Designing a minibinder against bacterial endoribonuclease YbeY

Target sequence: MHIENALNTRNKVLLENQTNLELSQEAFELVLQIVIESEALDSESFVNLLLTNDGSIQTFNKKYLGRDELTDVISFEADMPGVPLLGDIIIDTSVADKQKANRTLIEELQELFLHGLLHLLGYDHLSAAQEAIMSKKEKKYSLLLKENS

Starting binder sequence: MKLSLSDSEYLERRYEYFYKILGVLYPDADEDEIEEVARELAEAFYNGEEVDEDFIEEAAEKFGKDPNYSTLKLWLENILAEIRERR

A model of the two together, with the target as the first chain:
Amino acid sequence: MHIENALNTRNKVLLENQTNLELSQEAFELVLQIVIESEALDSESFVNLLLTNDGSIQTFNKKYLGRDELTDVISFEADMPGVPLLGDIIIDTSVADKQKANRTLIEELQELFLHGLLHLLGYDHLSAAQEAIMSKKEKKYSLLLKENS
Amino acid sequence: MKLSLSDSEYLERRYEYFYKILGVLYPDADEDEIEEVARELAEAFYNGEEVDEDFIEEAAEKFGKDPNYSTLKLWLENILAEIRERR
């Protein structure tokens, strides 16, 4: 990791892992650092990350949105002026494991985390124009992630 | 740059944030309880003087000490720490 020393003063990904998977904190810190630098965010920006496999995302969507659909990542933008909290990202690792194809699980989780971060920043894919912008950013930052891995 | 918000608009945004967090962390909890706790958190964090580590612990215990208790506690403590640092 070429940037480990730059990341070392305080964790900015507040990771809670409610699974039995052994996952590197540093893998998610790298993703956040790329986004902070590339989007010119406050250098003290931080994010809450929950890794779960208990179906809580699907239950939330069904209960509050009236839908029973699979969701691999949910993002809640924090709107708390004066606090550099970007928001919360929740990832279902069982869904991620089923969808990872040729990636490792950690690589898939990094990509889902990146996707969630872009949503926290206001990028979306509700229209074709929005999707093109978000997809371009995802590809750019995913390449930077691979180059620094 | 965002426009300045009134006190009631800030309070409502904090309520919505806590409501969503509690809803996903405690998907089987009673909706009236979620609303009550989200409102208590929103008011406490808005006022600032009512929030300390004991308040956060009491709020997190409202739904029991399952795995999501420590997640909620951690997240609330970090928000409090950032508020204190930026004063």

All structures and outcomes here are computed predictions about the binding interface, not measurements.

1. Problem: The starting binder is the current lead. Its D28 has no steady target contact, and its S70 only grazes target E16. What does D28K+S70Y do? Solution: The modelled interface deteriorates severely, leaving no reliable pose. The sparse original contacts do not explain why.

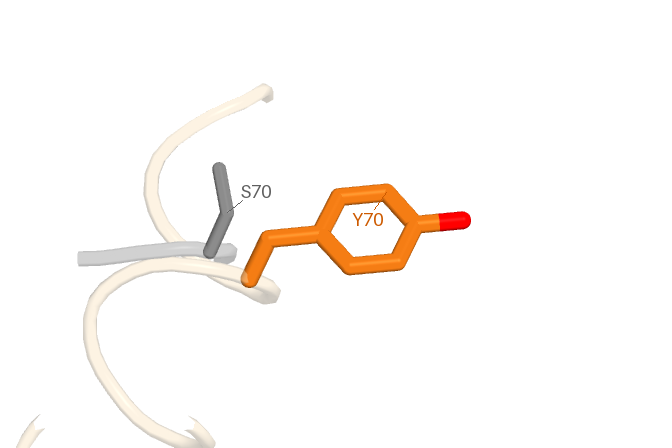
S70Y overlaid on the earlier pose, with the old side chain gray, the new one orange, and no target residue (blue in other close-ups) near enough to draw. In every panel, a dashed line is a polar contact in that particular model; the text follows the consensus of the predictions, so the two can differ.

2. Problem: Binder V24 rests against target F60 and F76, while L25 brushes target L50. How does V24R+L25I fare? Solution: It is predicted to be highly damaging, and the binder cannot be placed confidently. A charged arginine probably suits this aromatic patch poorly, though L25I may contribute.

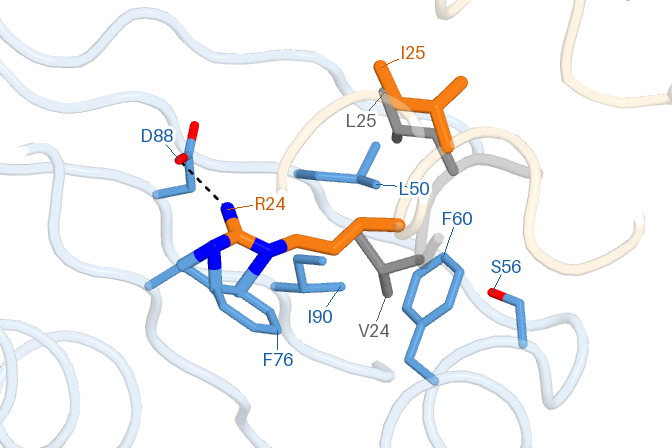
V24R+L25I with target L50, F60, F76 and I90.

3. Problem: Binder Y19 lies against target Y64, and N78 against target L14. What follows from Y19N+N78M? Solution: Predicted binding weakens greatly, with no dependable pose. Losing the ring beside target Y64 is one plausible cause.

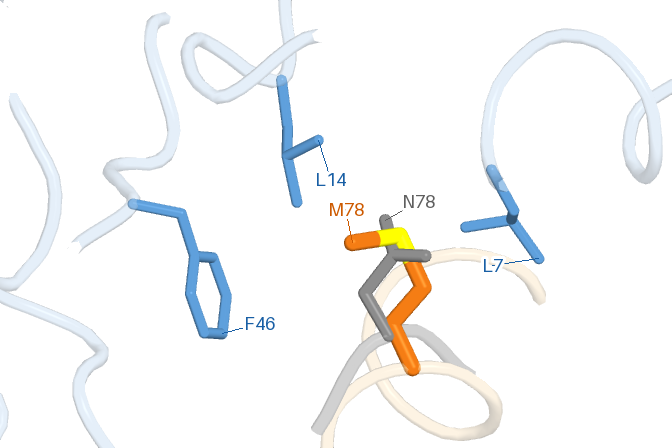
N78M with target L7, L14 and F46.

4. Problem: Binder R13 forms a salt bridge with target D79, F18 touches target M80, and I21 meets target D88. What happens with R13W+F18M+I21F? Solution: The modelled interface deteriorates drastically, and no convincing arrangement emerges. Tryptophan cannot preserve the charge pair, and the other substitutions may disturb packing.

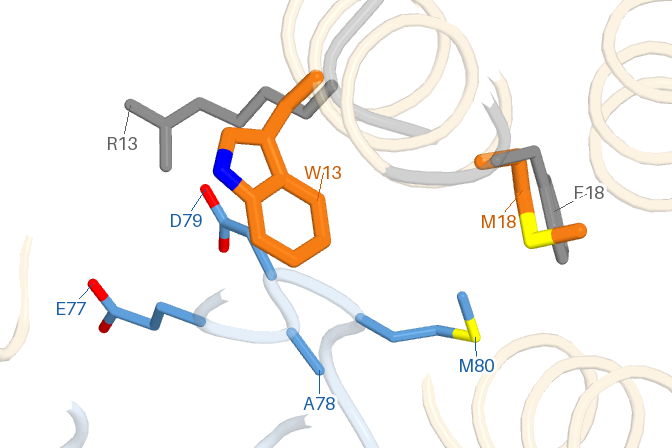
R13W and F18M overlaid on the earlier pose, near target D79 and M80.

5. Problem: Binder Y17 contacts target A78 and M80 and hydrogen-bonds to target D88. Binder R86 pairs with target D42 and E44 and touches P84. What about Y17S+R86M? Solution: The pair is predicted to weaken binding sharply, leaving the pose uncertain. Serine is probably too short to replace tyrosine's contacts, and methionine cannot form salt bridges.

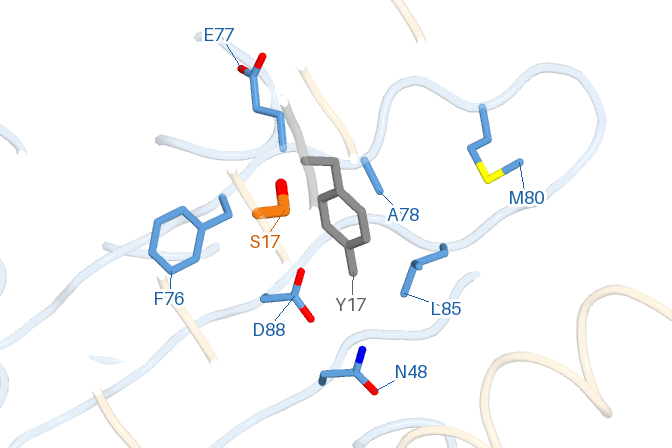
Y17S with target A78, M80 and D88.

6. Problem: Binder K20 lies on target F76, L74 skims target E16, and R86 pairs with target D42 and E44. How does K20E+L74I+R86M compare? Solution: It is predicted to be severely damaging, with no trustworthy pose. Removing two positive charges and adding a negative one may be unfavorable near the target's acidic residues.

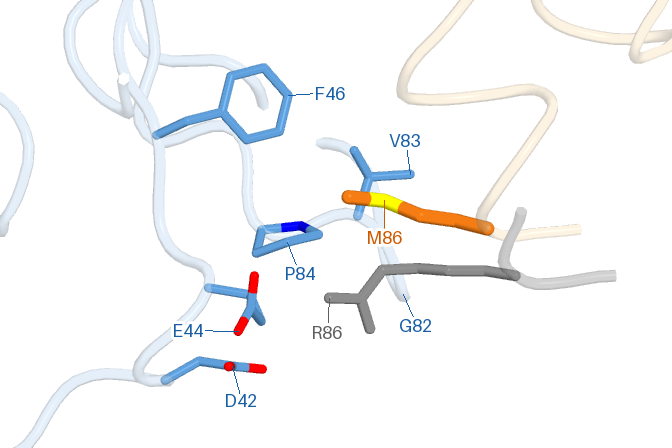
R86M with target D42, E44 and P84.

7. Problem: Binder V24 touches target F60 and F76. Binder E82 forms a salt bridge with target R10 and contacts F46, V83 and P84. What does V24I+E82L bring? Solution: The modelled interface improves, and this candidate becomes the current lead. I24 additionally reaches target S56 and I57, while L82 trades the salt bridge for contact with target L85. Both plausibly fill greasy sites better, but their contributions cannot be separated.

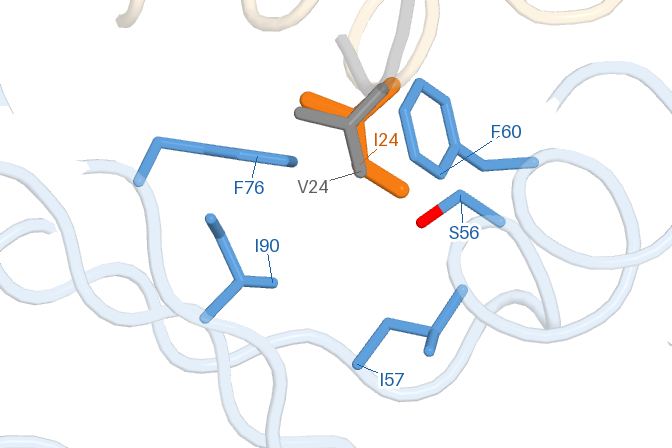
V24I with target S56, I57, F60 and F76.

8. Problem: Binder Y19 leans on target Y64, and N68 hydrogen-bonds to target Q18. What is the effect of Y19F+N68K? Solution: The pair is predicted to be tolerated, with no clear gain, so the current lead stays. F19 keeps its contact, and binder E31 also meets target Y64. K68 exchanges the hydrogen bond for packing on target Q18 and a salt bridge to D54, perhaps an even trade.

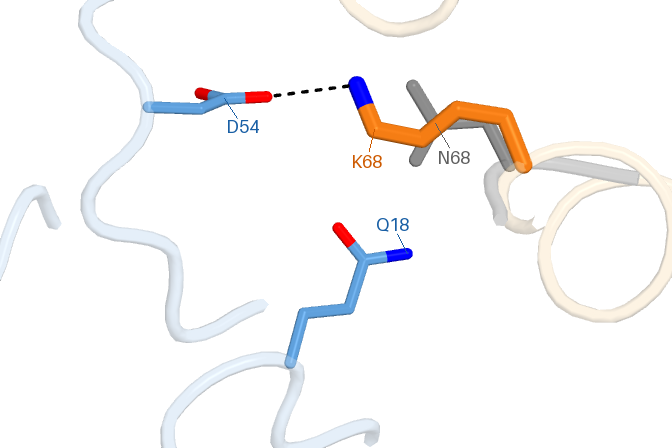
N68K with target Q18 and D54.

9. Problem: Binder R13 pairs with target D79, and I24 nestles among target S56, I57, F60 and F76. Where does R13N+I24K lead? Solution: Predicted binding weakens dramatically, and no reliable pose remains. The candidate removes a salt bridge and again puts a charge in the aromatic patch, either of which could be costly.

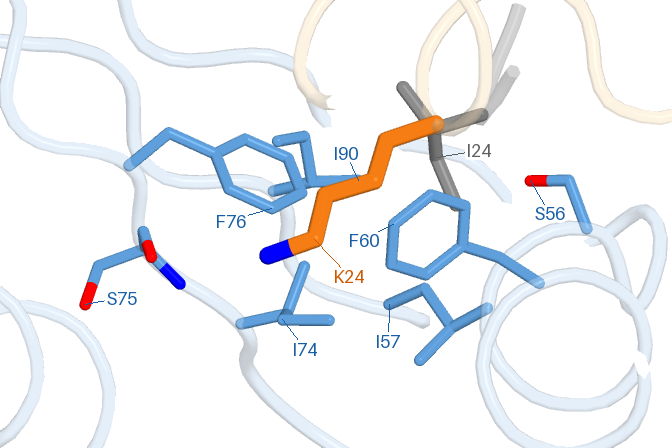
I24K overlaid on the earlier pose, among target I57, F60, F76 and I90.

10. Problem: Binder R13 pairs with target D79, and F18 touches target M80. Binder P27 contacts target S56 and T59, and its backbone hydrogen-bonds to K63. How does R13T+F18G+P27Y perform? Solution: The modelled interface deteriorates, so the current lead stands. Y27 preserves proline's contacts, but T13 meets target P81 instead of D79, and G18 holds nothing steadily. These losses, with thinner packing at binder I24 and L82, probably outweigh small gains elsewhere.

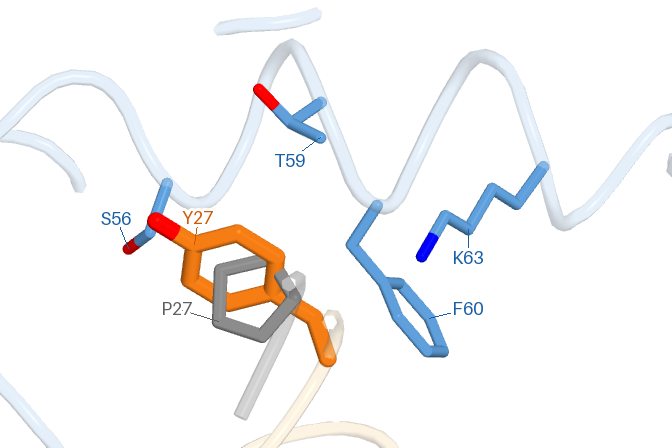
P27Y with target S56, T59 and K63.

11. Problem: Binder L3 has no steady target partner, R13 pairs with target D79, and W75 covers target N48, L50, D88 and I90. What comes of L3I+R13K+W75F? Solution: Predicted binding is essentially unchanged, and the current lead is retained. I3 stays unengaged, and K13 keeps the salt bridge. F75 gives up target L50 and I90 but gains L14, suggesting that a smaller ring can serve here.

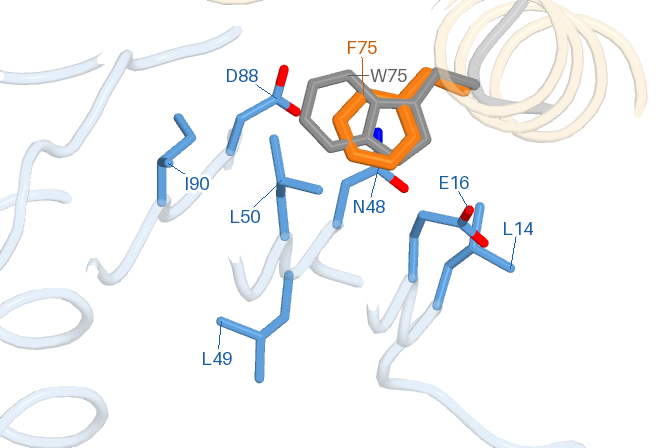
W75F with target L14, N48, L50, D88 and I90.

12. Problem: Binder Y19 touches target Y64, K20 lies across target F60 and F76, and W75 covers target N48, L50, D88 and I90. What does Y19F+K20N+W75F do? Solution: It is predicted to be advantageous and becomes the current lead. F19 and N20 keep their partners, while F75 touches target L14, N48 and D88. Binder I24 gains target I90, E31 gains Y64 and L74 gains L14, although I21 loses F76 and D88. Both phenylalanines appeared in neutral candidates, so an uncharged N20 beside the target's rings may matter, but no candidate isolates it.

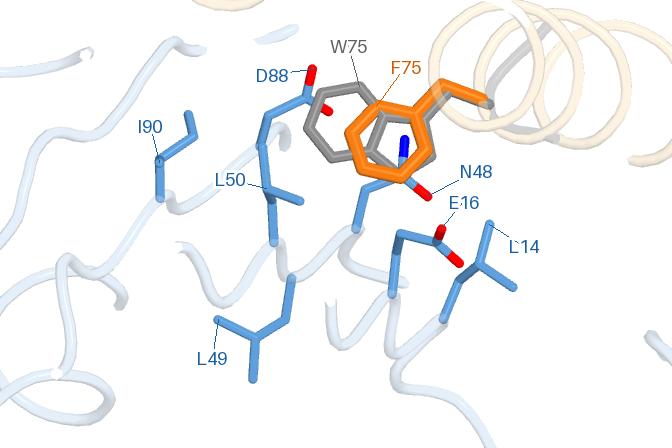
W75F with target L14, N48, L50, D88 and I90.

13. Problem: Binder G23 just reaches target F60 and Y64, and A81 has no steady contact. How does G23D+A81P fare? Solution: It is predicted to be very damaging, leaving no credible pose. Both positions are helical: proline may break one helix, while aspartate on the other may crowd the target's rings.

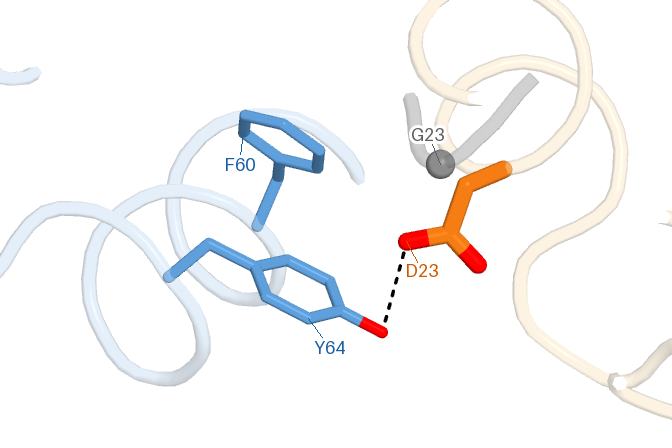
G23D with target F60 and Y64.

14. Problem: Binder L3 and G48 sit in loops without steady target contacts, and L74 touches target L14 and E16. What follows from L3I+G48E+L74S? Solution: The combination is predicted to strengthen binding and becomes the current lead. S74 hydrogen-bonds to target E16, while I3 and E48 remain unengaged. A hydroxyl plausibly suits that carboxylate better than leucine does, though the loop substitutions could act indirectly.

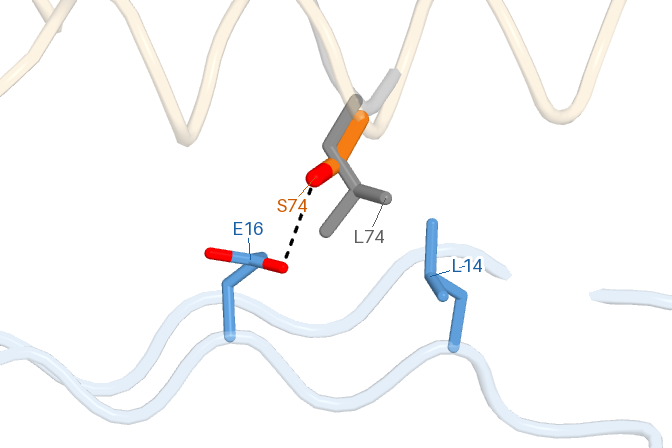
L74S with target L14 and E16.

15. Problem: Binder I24 contacts target S56, I57, F60, F76 and I90, while R86 now touches target G82. What happens with I24N+R86E? Solution: The modelled interface deteriorates greatly. N24 loses target S56 and I57, E86 shifts to target P84, and binder T71 loses its hydrogen bond to target E16. A polar amide probably fits the greasy site poorly, and E86 may be repelled by the target's acidic residues.

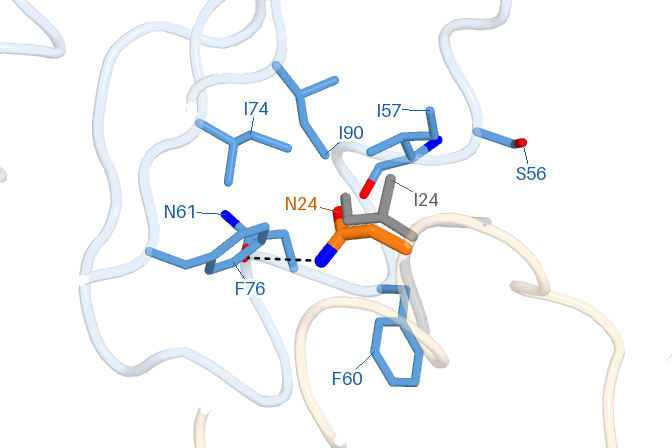
I24N with target S56, I57, F60, F76 and I90.

16. Problem: Binder N20 touches target F60 and F76, F75 spans target L14, E16, N48, L50 and D88, and I79 meets target M80 and L85. How does N20S+F75V+I79L compare? Solution: It is predicted to weaken binding, and the current lead holds. S20 loses target F60, L79 loses L85, and V75 only grazes N48 and D88. Hydrogen bonds from binder T71 and N78 also disappear. Reduced packing is the likely cause, shared among the substitutions in unknown proportions.

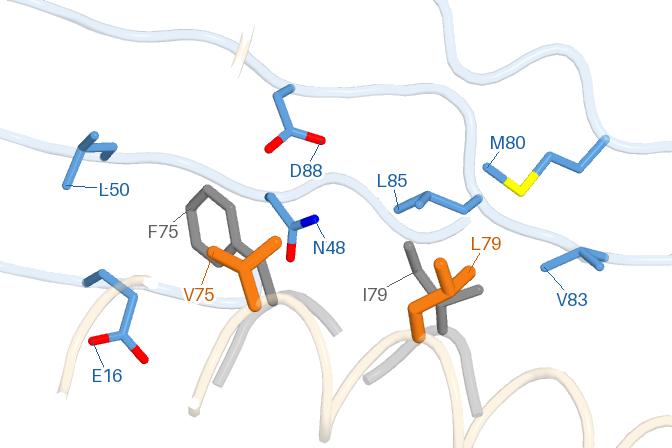
F75V and I79L with target N48, L50, M80, L85 and D88.

17. Problem: Binder R14 rests on target M80, the A29 backbone hydrogen-bonds to target K63, and F75 spans target L14, E16, N48, L50 and D88. What does R14N+A29G+F75Y do? Solution: The modelled interface deteriorates, and the substitutions are dropped. G29 keeps its bond, but N14 scarcely reaches target D79 and M80. Y75 hydrogen-bonds to target D88 yet leaves L14, E16 and L50, so the new bond may not repay the lost packing.

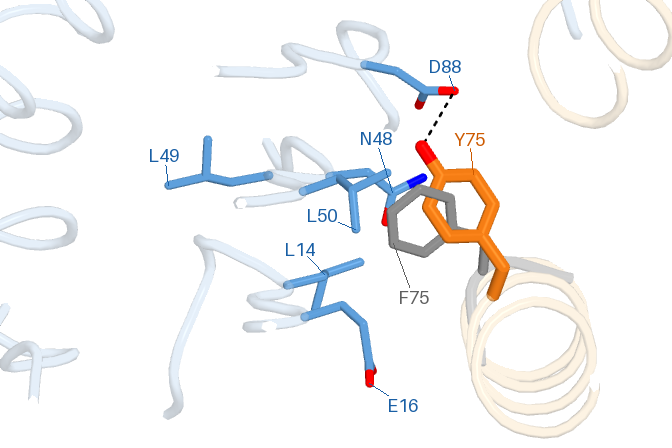
F75Y with target L14, E16, N48, L50 and D88.

The best design is candidate 14, carrying L3I+Y19F+K20N+V24I+G48E+L74S+W75F+E82L. Its modelled interface is confident and greatly improved over the start.

Final binder sequence: MKISLSDSEYLERRYEYFFNILGILYPDADEDEIEEVARELAEAFYNEEEVDEDFIEEAAEKFGKDPNYSTLKSFLENILALIRERR

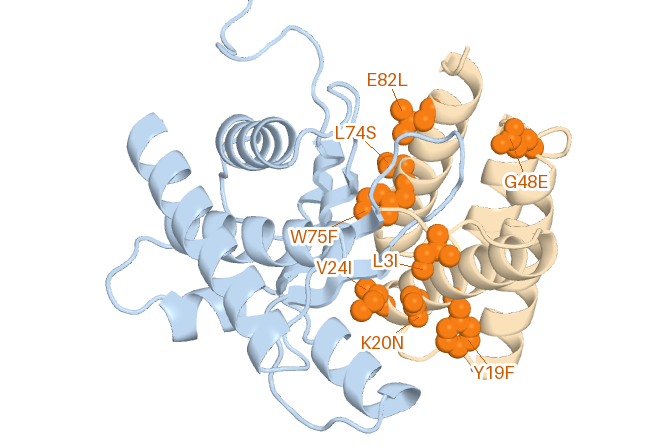
The final complex, with the target pale blue, the binder pale orange and side chains that differ from the start as orange spheres.

What does this target want from a binder? The predictions favor hydrophobic packing from the first and fourth helices, bordered by polar contacts, although every preference is inferred from combined substitutions. On the first helix, they favor isoleucine at 24 against target I57, F60, F76 and I90, with uncharged asparagine at 20. The best design also keeps tyrosine at 17 for target D88, rings at 18 and 19 for target M80 and Y64, and a positive charge at 13 for target D79.

On the fourth helix, the predictions favor phenylalanine or tryptophan at 75 over target N48 and D88, isoleucine at 79 against M80 and L85, and leucine at 82 beside F46, V83, P84 and L85. Binder N68, T71 and S74 supply hydrogen bonds to target Q18 and E16, and E85 pairs with target R10.

The predictions argue against charged or polar residues at binder position 24, stripping the rings from 17, 18, 19 or 75, removing the positive charge at 13, and placing proline within a contact helix. A new hydrogen bond or salt bridge does not by itself ensure stronger predicted binding.